The starting design was a nanobody modelled against a DUF2141 domain-containing protein from Capnocytophaga.

Target sequence: MTSSVIYSRLNVKMKSGDTAFSEDISLEKGTCVGVVFIPFKKQEPEFAVDIEIRLPQGGVLLNPTDYRDYTHKGGGFFNGMKQVNFPTNNNRFFISVNSENQLVNDFNGQLIFAIKREEE

Starting nanobody: EVQLVESGGGVVQPGGSLRLSCAASGSLSSLYFLYWYRQAAGIERELIATIDSDGSTFYVDSVKGRFTISRDNSENTMYLQMNSLRAEDTGLYYCAANRDERMLGIDYWGQGTLVTVSS

Co-folded model of the target and the binder:
Amino acid sequence: MTSSVIYSRLNVKMKSGDTAFSEDISLEKGTCVGVVFIPFKKQEPEFAVDIEIRLPQGGVLLNPTDYRDYTHKGGGFFNGMKQVNFPTNNNRFFISVNSENQLVNDFNGQLIFAIKREEE
Amino acid sequence: EVQLVESGGGVVQPGGSLRLSCAASGSLSSLYFLYWYRQAAGIERELIATIDSDGSTFYVDSVKGRFTISRDNSENTMYLQMNSLRAEDTGLYYCAANRDERMLGIDYWGQGTLVTVSS
Repeated sequence: MTSSVIYSRLNVKMKSGDTAFSEDISLEKGTCVGVVFIPFKKQEPEFAVDIEIRLPQGGVLLNPTDYRDYTHKGGGFFNGMKQVNFPTNNNRFFISVNSENQLVNDFNGQLIFAIKREEE
Repeated sequence: EVQLVESGGGVVQPGGSLRLSCAASGSLSSLYFLYWYRQAAGIERELIATIDSDGSTFYVDSVKGRFTISRDNSENTMYLQMNSLRAEDTGLYYCAANRDERMLGIDYWGQGTLVTVSS
């Protein structure tokens, strides 16, 4: 028996002066086992830029924490992702990125979800 | 401080192969993750493959089994071997890197090399 891991991605695009970004992503049926945010350019704001993931019905799935909680933690690419464990059920999940202050520079990157599917 | 320069792009027929190179001006061994991204016209750039300092690799589904990333620290070069190329693989291919596995973003980008897959 083998299982496969697939990856879904969502681009985060925030301009200088912005404080908020929101978008939804449909995640393929399976179990989400990892999340990572990869900023396209090194960022070091002196304030929080929080990422929150919510369920379609509005419940919080991952509480808002600074984007650095989502950056890679070391080890191999998968093992260094933020480790999570939730069923996806082909649901639409809501992503919010909220900056504590107006951004000084563009804040762009990719949020990547690792989804484990079951296969024979 | 580190510069990345891609090469090896070109025009190839569907089903063909190309090997891309990413040469680093500094020591490749000082970089933790190395990445290949691609960008088709009118589309956001997408991550396609990574290789870490231990040689562990990652591939997105659309290229898994067809593309192989590798690194040669003695030559300060990363490679992307692309086989069984398809029209949807057409795009500008970038190499990228970061120094620290806990970095707050990509530290270095190449300028890109164009791959065109057409009959």

All structures and binding effects described here were computed and would need experiments to confirm them. Residues are numbered sequentially along each chain, not by an antibody scheme.

The nanobody engaged the target with both its loops and its framework. Framework residues Tyr37, Arg45 and Trp109 gathered around target Phe40, while Glu44 and Glu46 formed salt bridges with target Lys13 and Arg9, respectively. CDR3 made backbone hydrogen bonds along target Pro39 to Gln43. CDR1 met the target's glycine-rich loop from His72 to Phe77, and CDR2 rested against its last residue.

The first variant changed CDR2 Phe58 to Met, replacing a ring that lay against target Tyr7 and Phe77. Against the target, this variant was predicted to perform better than the running best. Methionine kept both partners, so its flexible chain may have fitted the two aromatic rings more comfortably. The mutation was carried forward.

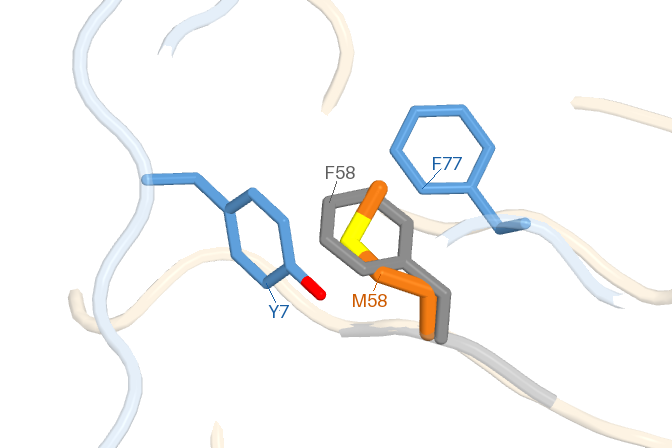
Phe58 to Met beside target Tyr7 and Phe77, with the old side chain gray, the new one orange and target residues blue. In every panel, a dashed line is a polar contact in that particular model; some don't hold up in repeat predictions, and the text doesn't count them.

Next door, Tyr59 to Phe removed the hydroxyl from a residue that only grazed target Tyr7. The computed binding verdict was neutral, and the running best stood. Phenylalanine made the same marginal contact, suggesting that the hydroxyl contributed little. Binder Ile106 gained a backbone hydrogen bond to target Lys42 without evident benefit.

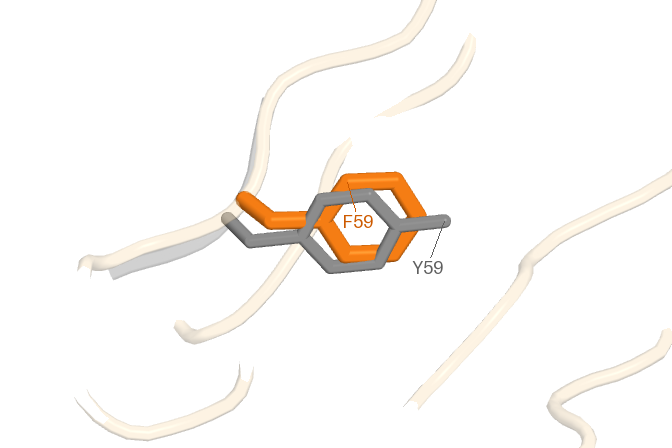
Tyr59 to Phe, with no target residue near enough to draw.

In CDR3, Ile106 to Phe enlarged a residue that nestled against target Ile38 and Phe40 and shared a backbone hydrogen bond with Pro39. With this mutation, the complex was expected to be less stable. The ring kept both hydrophobic partners, but the backbone bond disappeared, as did those from binder Leu104 to target Gln43 and from binder Trp109 to target Phe40. The extra bulk probably pushed the chains apart.

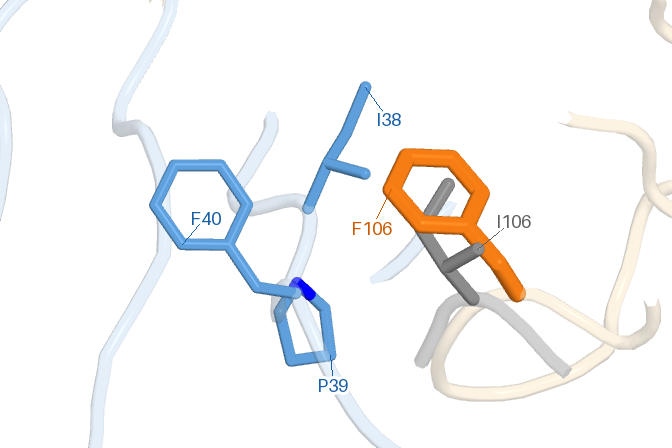
Ile106 to Phe with target Ile38, Pro39 and Phe40.

Met103 to Ser shortened a CDR3 side chain that leaned on target Ile38 and His72. This variant was predicted to outperform the running best, and it was adopted. Serine only brushed target Thr71 and His72, but binder Arg102 now reached target Lys73, and binder Tyr32 moved its hydrogen bond from the backbone of target Gly75 to that of Gly76. A smaller residue may have let its neighbors settle against the loop.

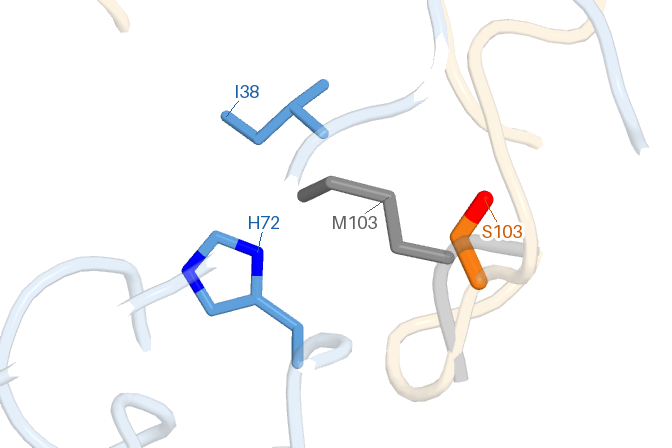
Met103 to Ser with target Ile38 and His72.

Gly105 to Ala added a methyl group where CDR3 skimmed target Pro39, Lys41 and Lys42. The predicted verdict on binding was unfavorable. Alanine pressed against Pro39 and Lys42, but binder Tyr32 reverted to target Gly75, and binder Phe33 and Leu47 lost hold of target Gly76 and Phe77, respectively. A local gain apparently disturbed the fit elsewhere.

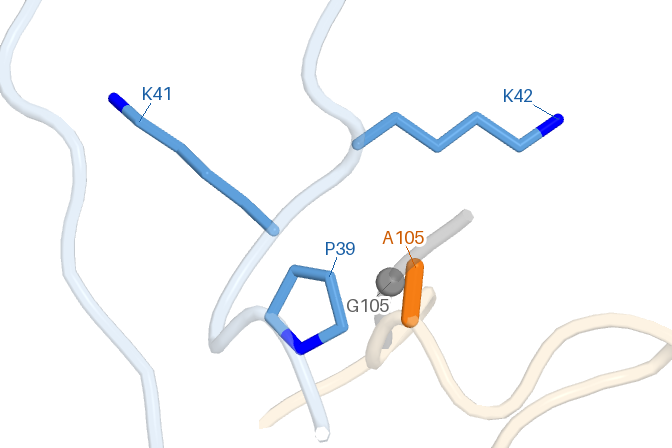
Gly105 to Ala with target Pro39, Lys41 and Lys42.

In CDR1, Tyr32 to Arg replaced the residue that hydrogen-bonded to the backbone of target Gly76. The resulting complex was expected to be far less stable. Arginine lay against target Gly74 instead, and although binder Asp52 picked up a bond to Gly76, contacts elsewhere with target Phe40, Lys73 and Phe77 were lost. A flexible, charged chain seemed a poor substitute for the phenol ring.

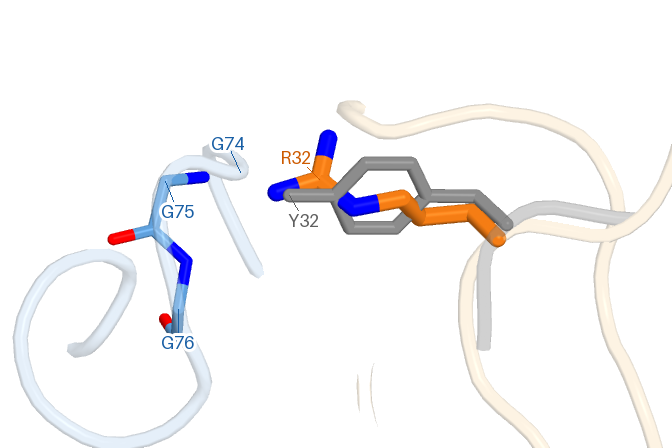
Tyr32 to Arg with target Gly74, Gly75 and Gly76.

Asp52 to Leu put a hydrophobic group at a CDR2 position in faint contact with target Gly76. In the prediction, this variant performed far worse than the running best. Leucine settled onto Gly76, while binder Tyr32 lost its bond there and binder Phe33 parted from target Gly76 and Phe77. It probably crowded CDR1 away from the loop.

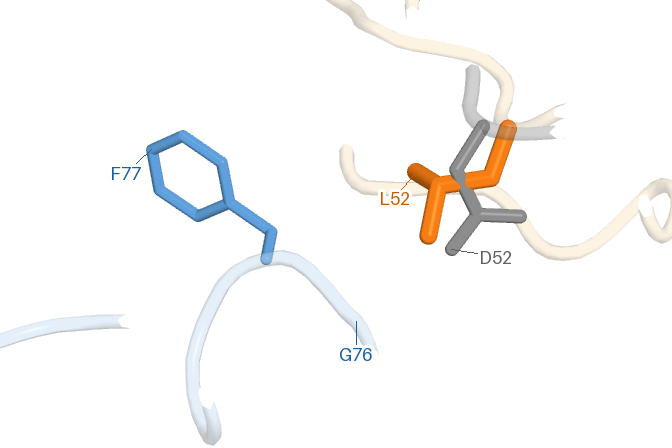
Asp52 to Leu with target Gly76 and Phe77.

Tyr32 to Thr exchanged the hydrogen-bonding partner of target Gly76 for a shorter residue that also carried a hydroxyl. The computed binding verdict was unfavorable. Threonine made no lasting contact with the target, presumably because it could not reach.

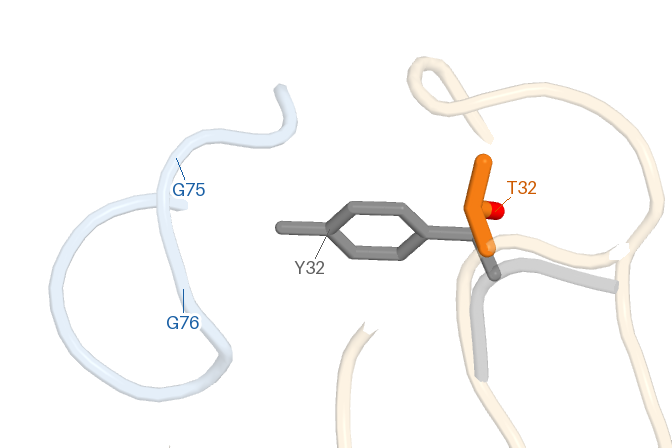
Tyr32 to Thr with target Gly75 and Gly76.

Tyr32 to Leu replaced the same partner of target Gly76 with a purely hydrophobic side chain. With leucine in place, the modelled complex was much less stable. The new residue merely grazed target Gly74, and binder Glu101 lost its contact with that glycine. Together, the three replacements suggested that this site suited tyrosine's combination of reach, flat shape and polar tip.

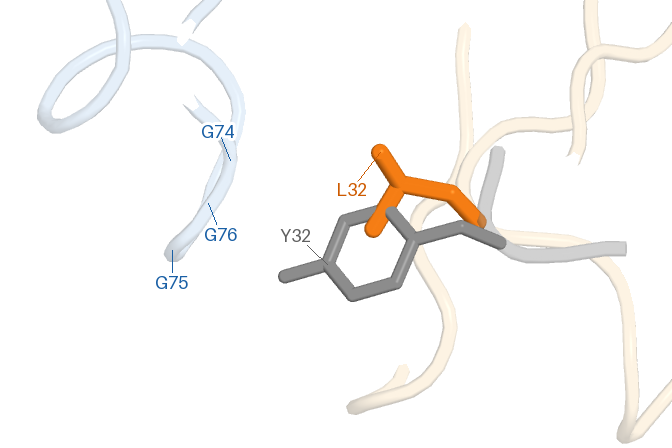
Tyr32 to Leu with target Gly74, Gly75 and Gly76.

Gly105 to Tyr placed a large ring where glycine had lightly touched target Pro39, Lys41 and Lys42. This variant was predicted to bind worse than the running best. Tyrosine engaged all three, yet binder Tyr32 again slipped to target Gly75 and binder Leu47 left target Phe77. The resemblance to alanine suggested that even side chains of very different sizes shifted the binder in the same way.

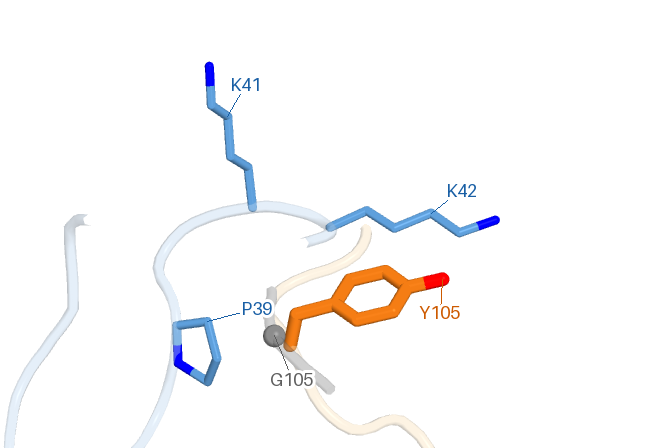
Gly105 to Tyr with target Pro39, Lys41 and Lys42.

Asp107 to Tyr removed a CDR3 carboxylate at the edge of contact with target Lys42. For binding, the modelled verdict was unfavorable. The ring lay along the lysine, and binder Glu44 gained a hydrogen bond to target Asn11. However, binder Tyr32 lost its bond to target Gly76, and binder Arg45 came away from target Phe40. Giving up a negative charge near the lysine may have added to the cost.

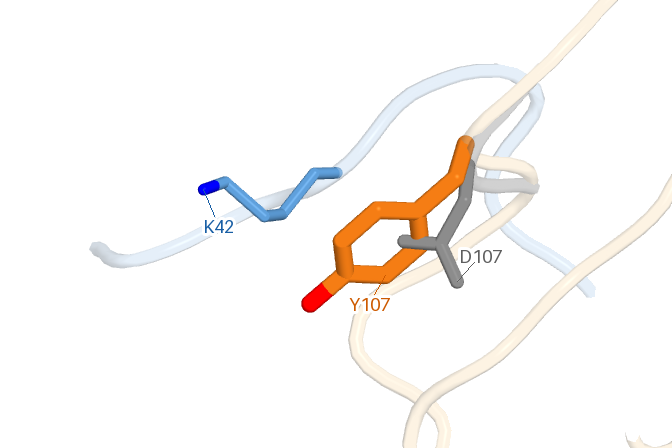
Asp107 to Tyr with target Lys42.

Glu101 to His altered a CDR3 residue that rested on target Gly74 and hydrogen-bonded to the backbone of Gly75. Once the binder acquired histidine, the complex was expected to be less stable. Histidine stayed against Gly74 and formed a backbone-to-backbone bond with it, which apparently did not make up for losing the bond to Gly75.

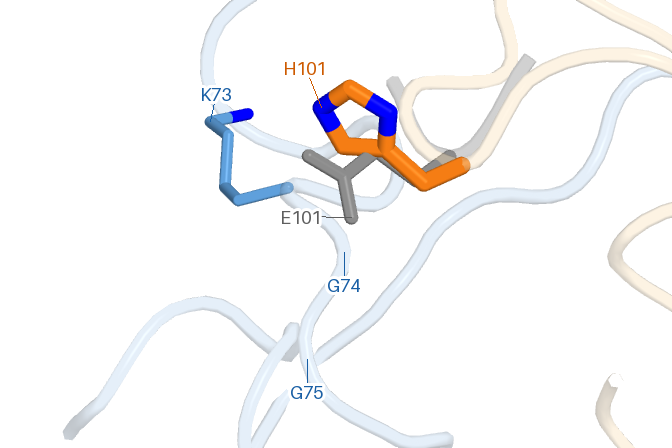
Glu101 to His with target Lys73, Gly74 and Gly75.

Phe33 to Asn removed a CDR1 ring that contacted target His72, Gly76 and Phe77. The variant's predicted performance was on par with the running best, which was retained. Asparagine only brushed His72, and the hydrogen bond to Gly76 passed from binder Tyr32 to Asp52. The contacts did not explain why these losses cost so little, and the result hinted that Tyr32 offered more than that one bond.

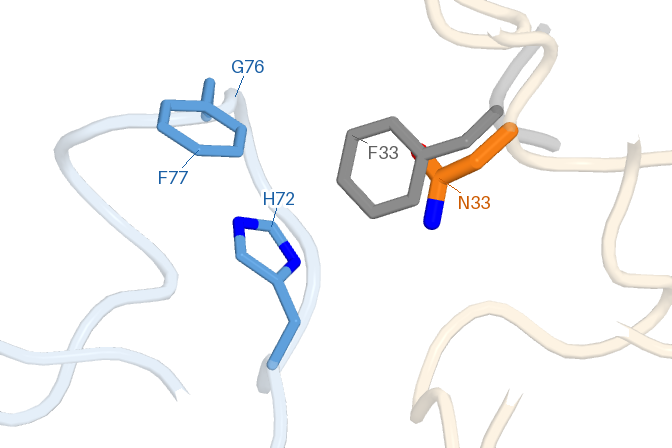
Phe33 to Asn with target His72, Gly76 and Phe77.

Ser56 to Asp added a negative charge at a CDR2 position with no persistent target contact. The computed binding verdict was favorable, and this variant became the running best. Aspartate made no steady contact either, so the contacts offered no explanation. Longer-range electrostatics or an effect on CDR2 shape remained possibilities.

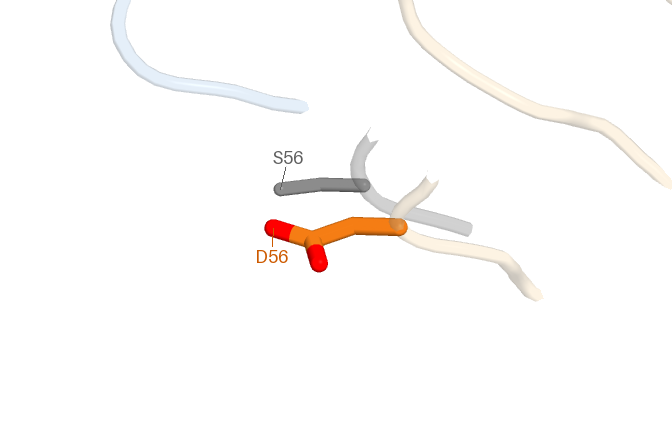
Ser56 to Asp, with no target residue near enough to draw.

On this new background, Gly105 to Ala was tried again, at the position still skimming target Pro39, Lys41 and Lys42. The complex was now predicted to be far less stable. Alanine once more met Pro39 and Lys42, while binder Tyr32 moved to target Gly75 and both it and binder Phe33 lost contact with target Gly76. The repeated pattern suggested that glycine's small size or backbone freedom helped to seat the binder.

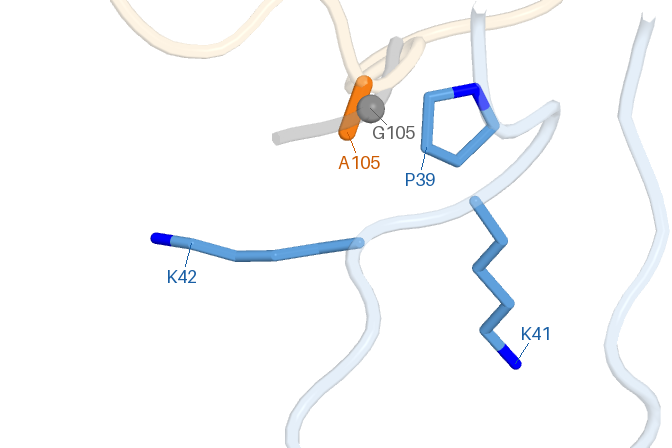
Gly105 to Ala with target Pro39, Lys41 and Lys42.

Glu101 to Val put a short, branched hydrocarbon in place of the residue touching target Gly74 and bonding to Gly75. Against the target, this variant was predicted to fare far worse than the running best. Valine kept only the Gly74 contact, and binder Tyr32 and Phe33 lost their hold on target Gly76. As with histidine, losing the bond to Gly75 was a likely cause.

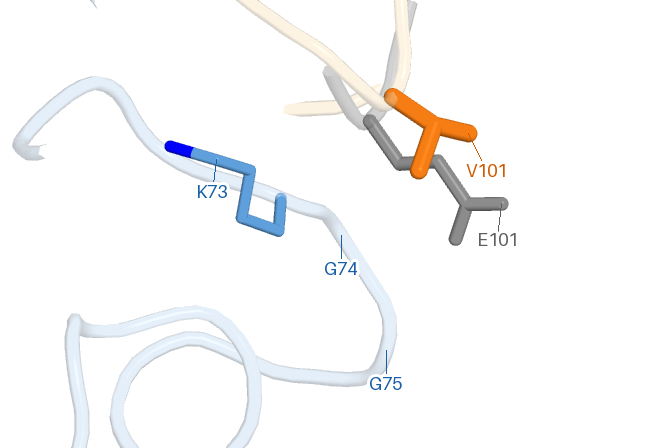
Glu101 to Val with target Lys73, Gly74 and Gly75.

The best design overall combined Phe58 to Met, Met103 to Ser and Ser56 to Asp. It was predicted to bind far better than the starting nanobody, and its interface was modelled with confidence.

Final nanobody: EVQLVESGGGVVQPGGSLRLSCAASGSLSSLYFLYWYRQAAGIERELIATIDSDGDTMYVDSVKGRFTISRDNSENTMYLQMNSLRAEDTGLYYCAANRDERSLGIDYWGQGTLVTVSS

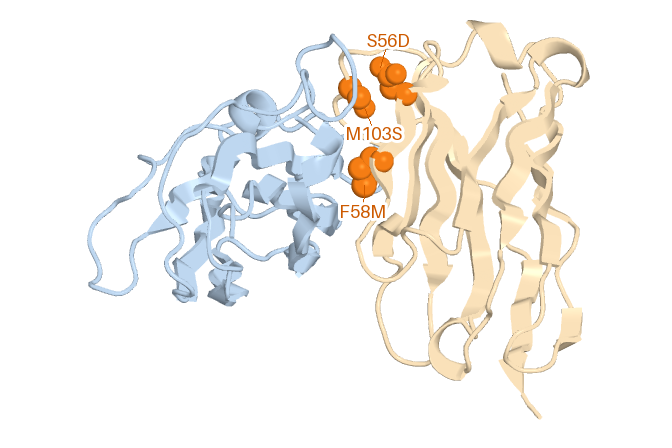
The whole final complex, with the target pale blue, the binder pale orange and the side chains that differ from the start as orange spheres.

Taken together, the predictions favored a binder that held two target loops at once, with hydrogen bonds to the backbone of each. At the glycine-rich loop, they preferred the long, polar-tipped ring of binder Tyr32 and the carboxylate of Glu101. Along target Ile38 to Gln43, they preferred aliphatic Ile106 to a larger ring, glycine at binder position 105, and acidic Asp107, which formed a salt bridge with target Lys42 in the final model. Framework residues Tyr37, Arg45 and Trp109 around target Phe40, and Glu46 opposite target Arg9, also contributed contacts but were never varied.

Around these anchors, the predictions favored flexible methionine at binder position 58, small serine at 103 and aspartate at 56, while tolerating asparagine at 33 and phenylalanine at 59. They argued against replacing Tyr32 or Glu101, placing leucine at 52, or adding bulk at 105, 106 or 107, where a larger side chain came at the expense of contacts elsewhere.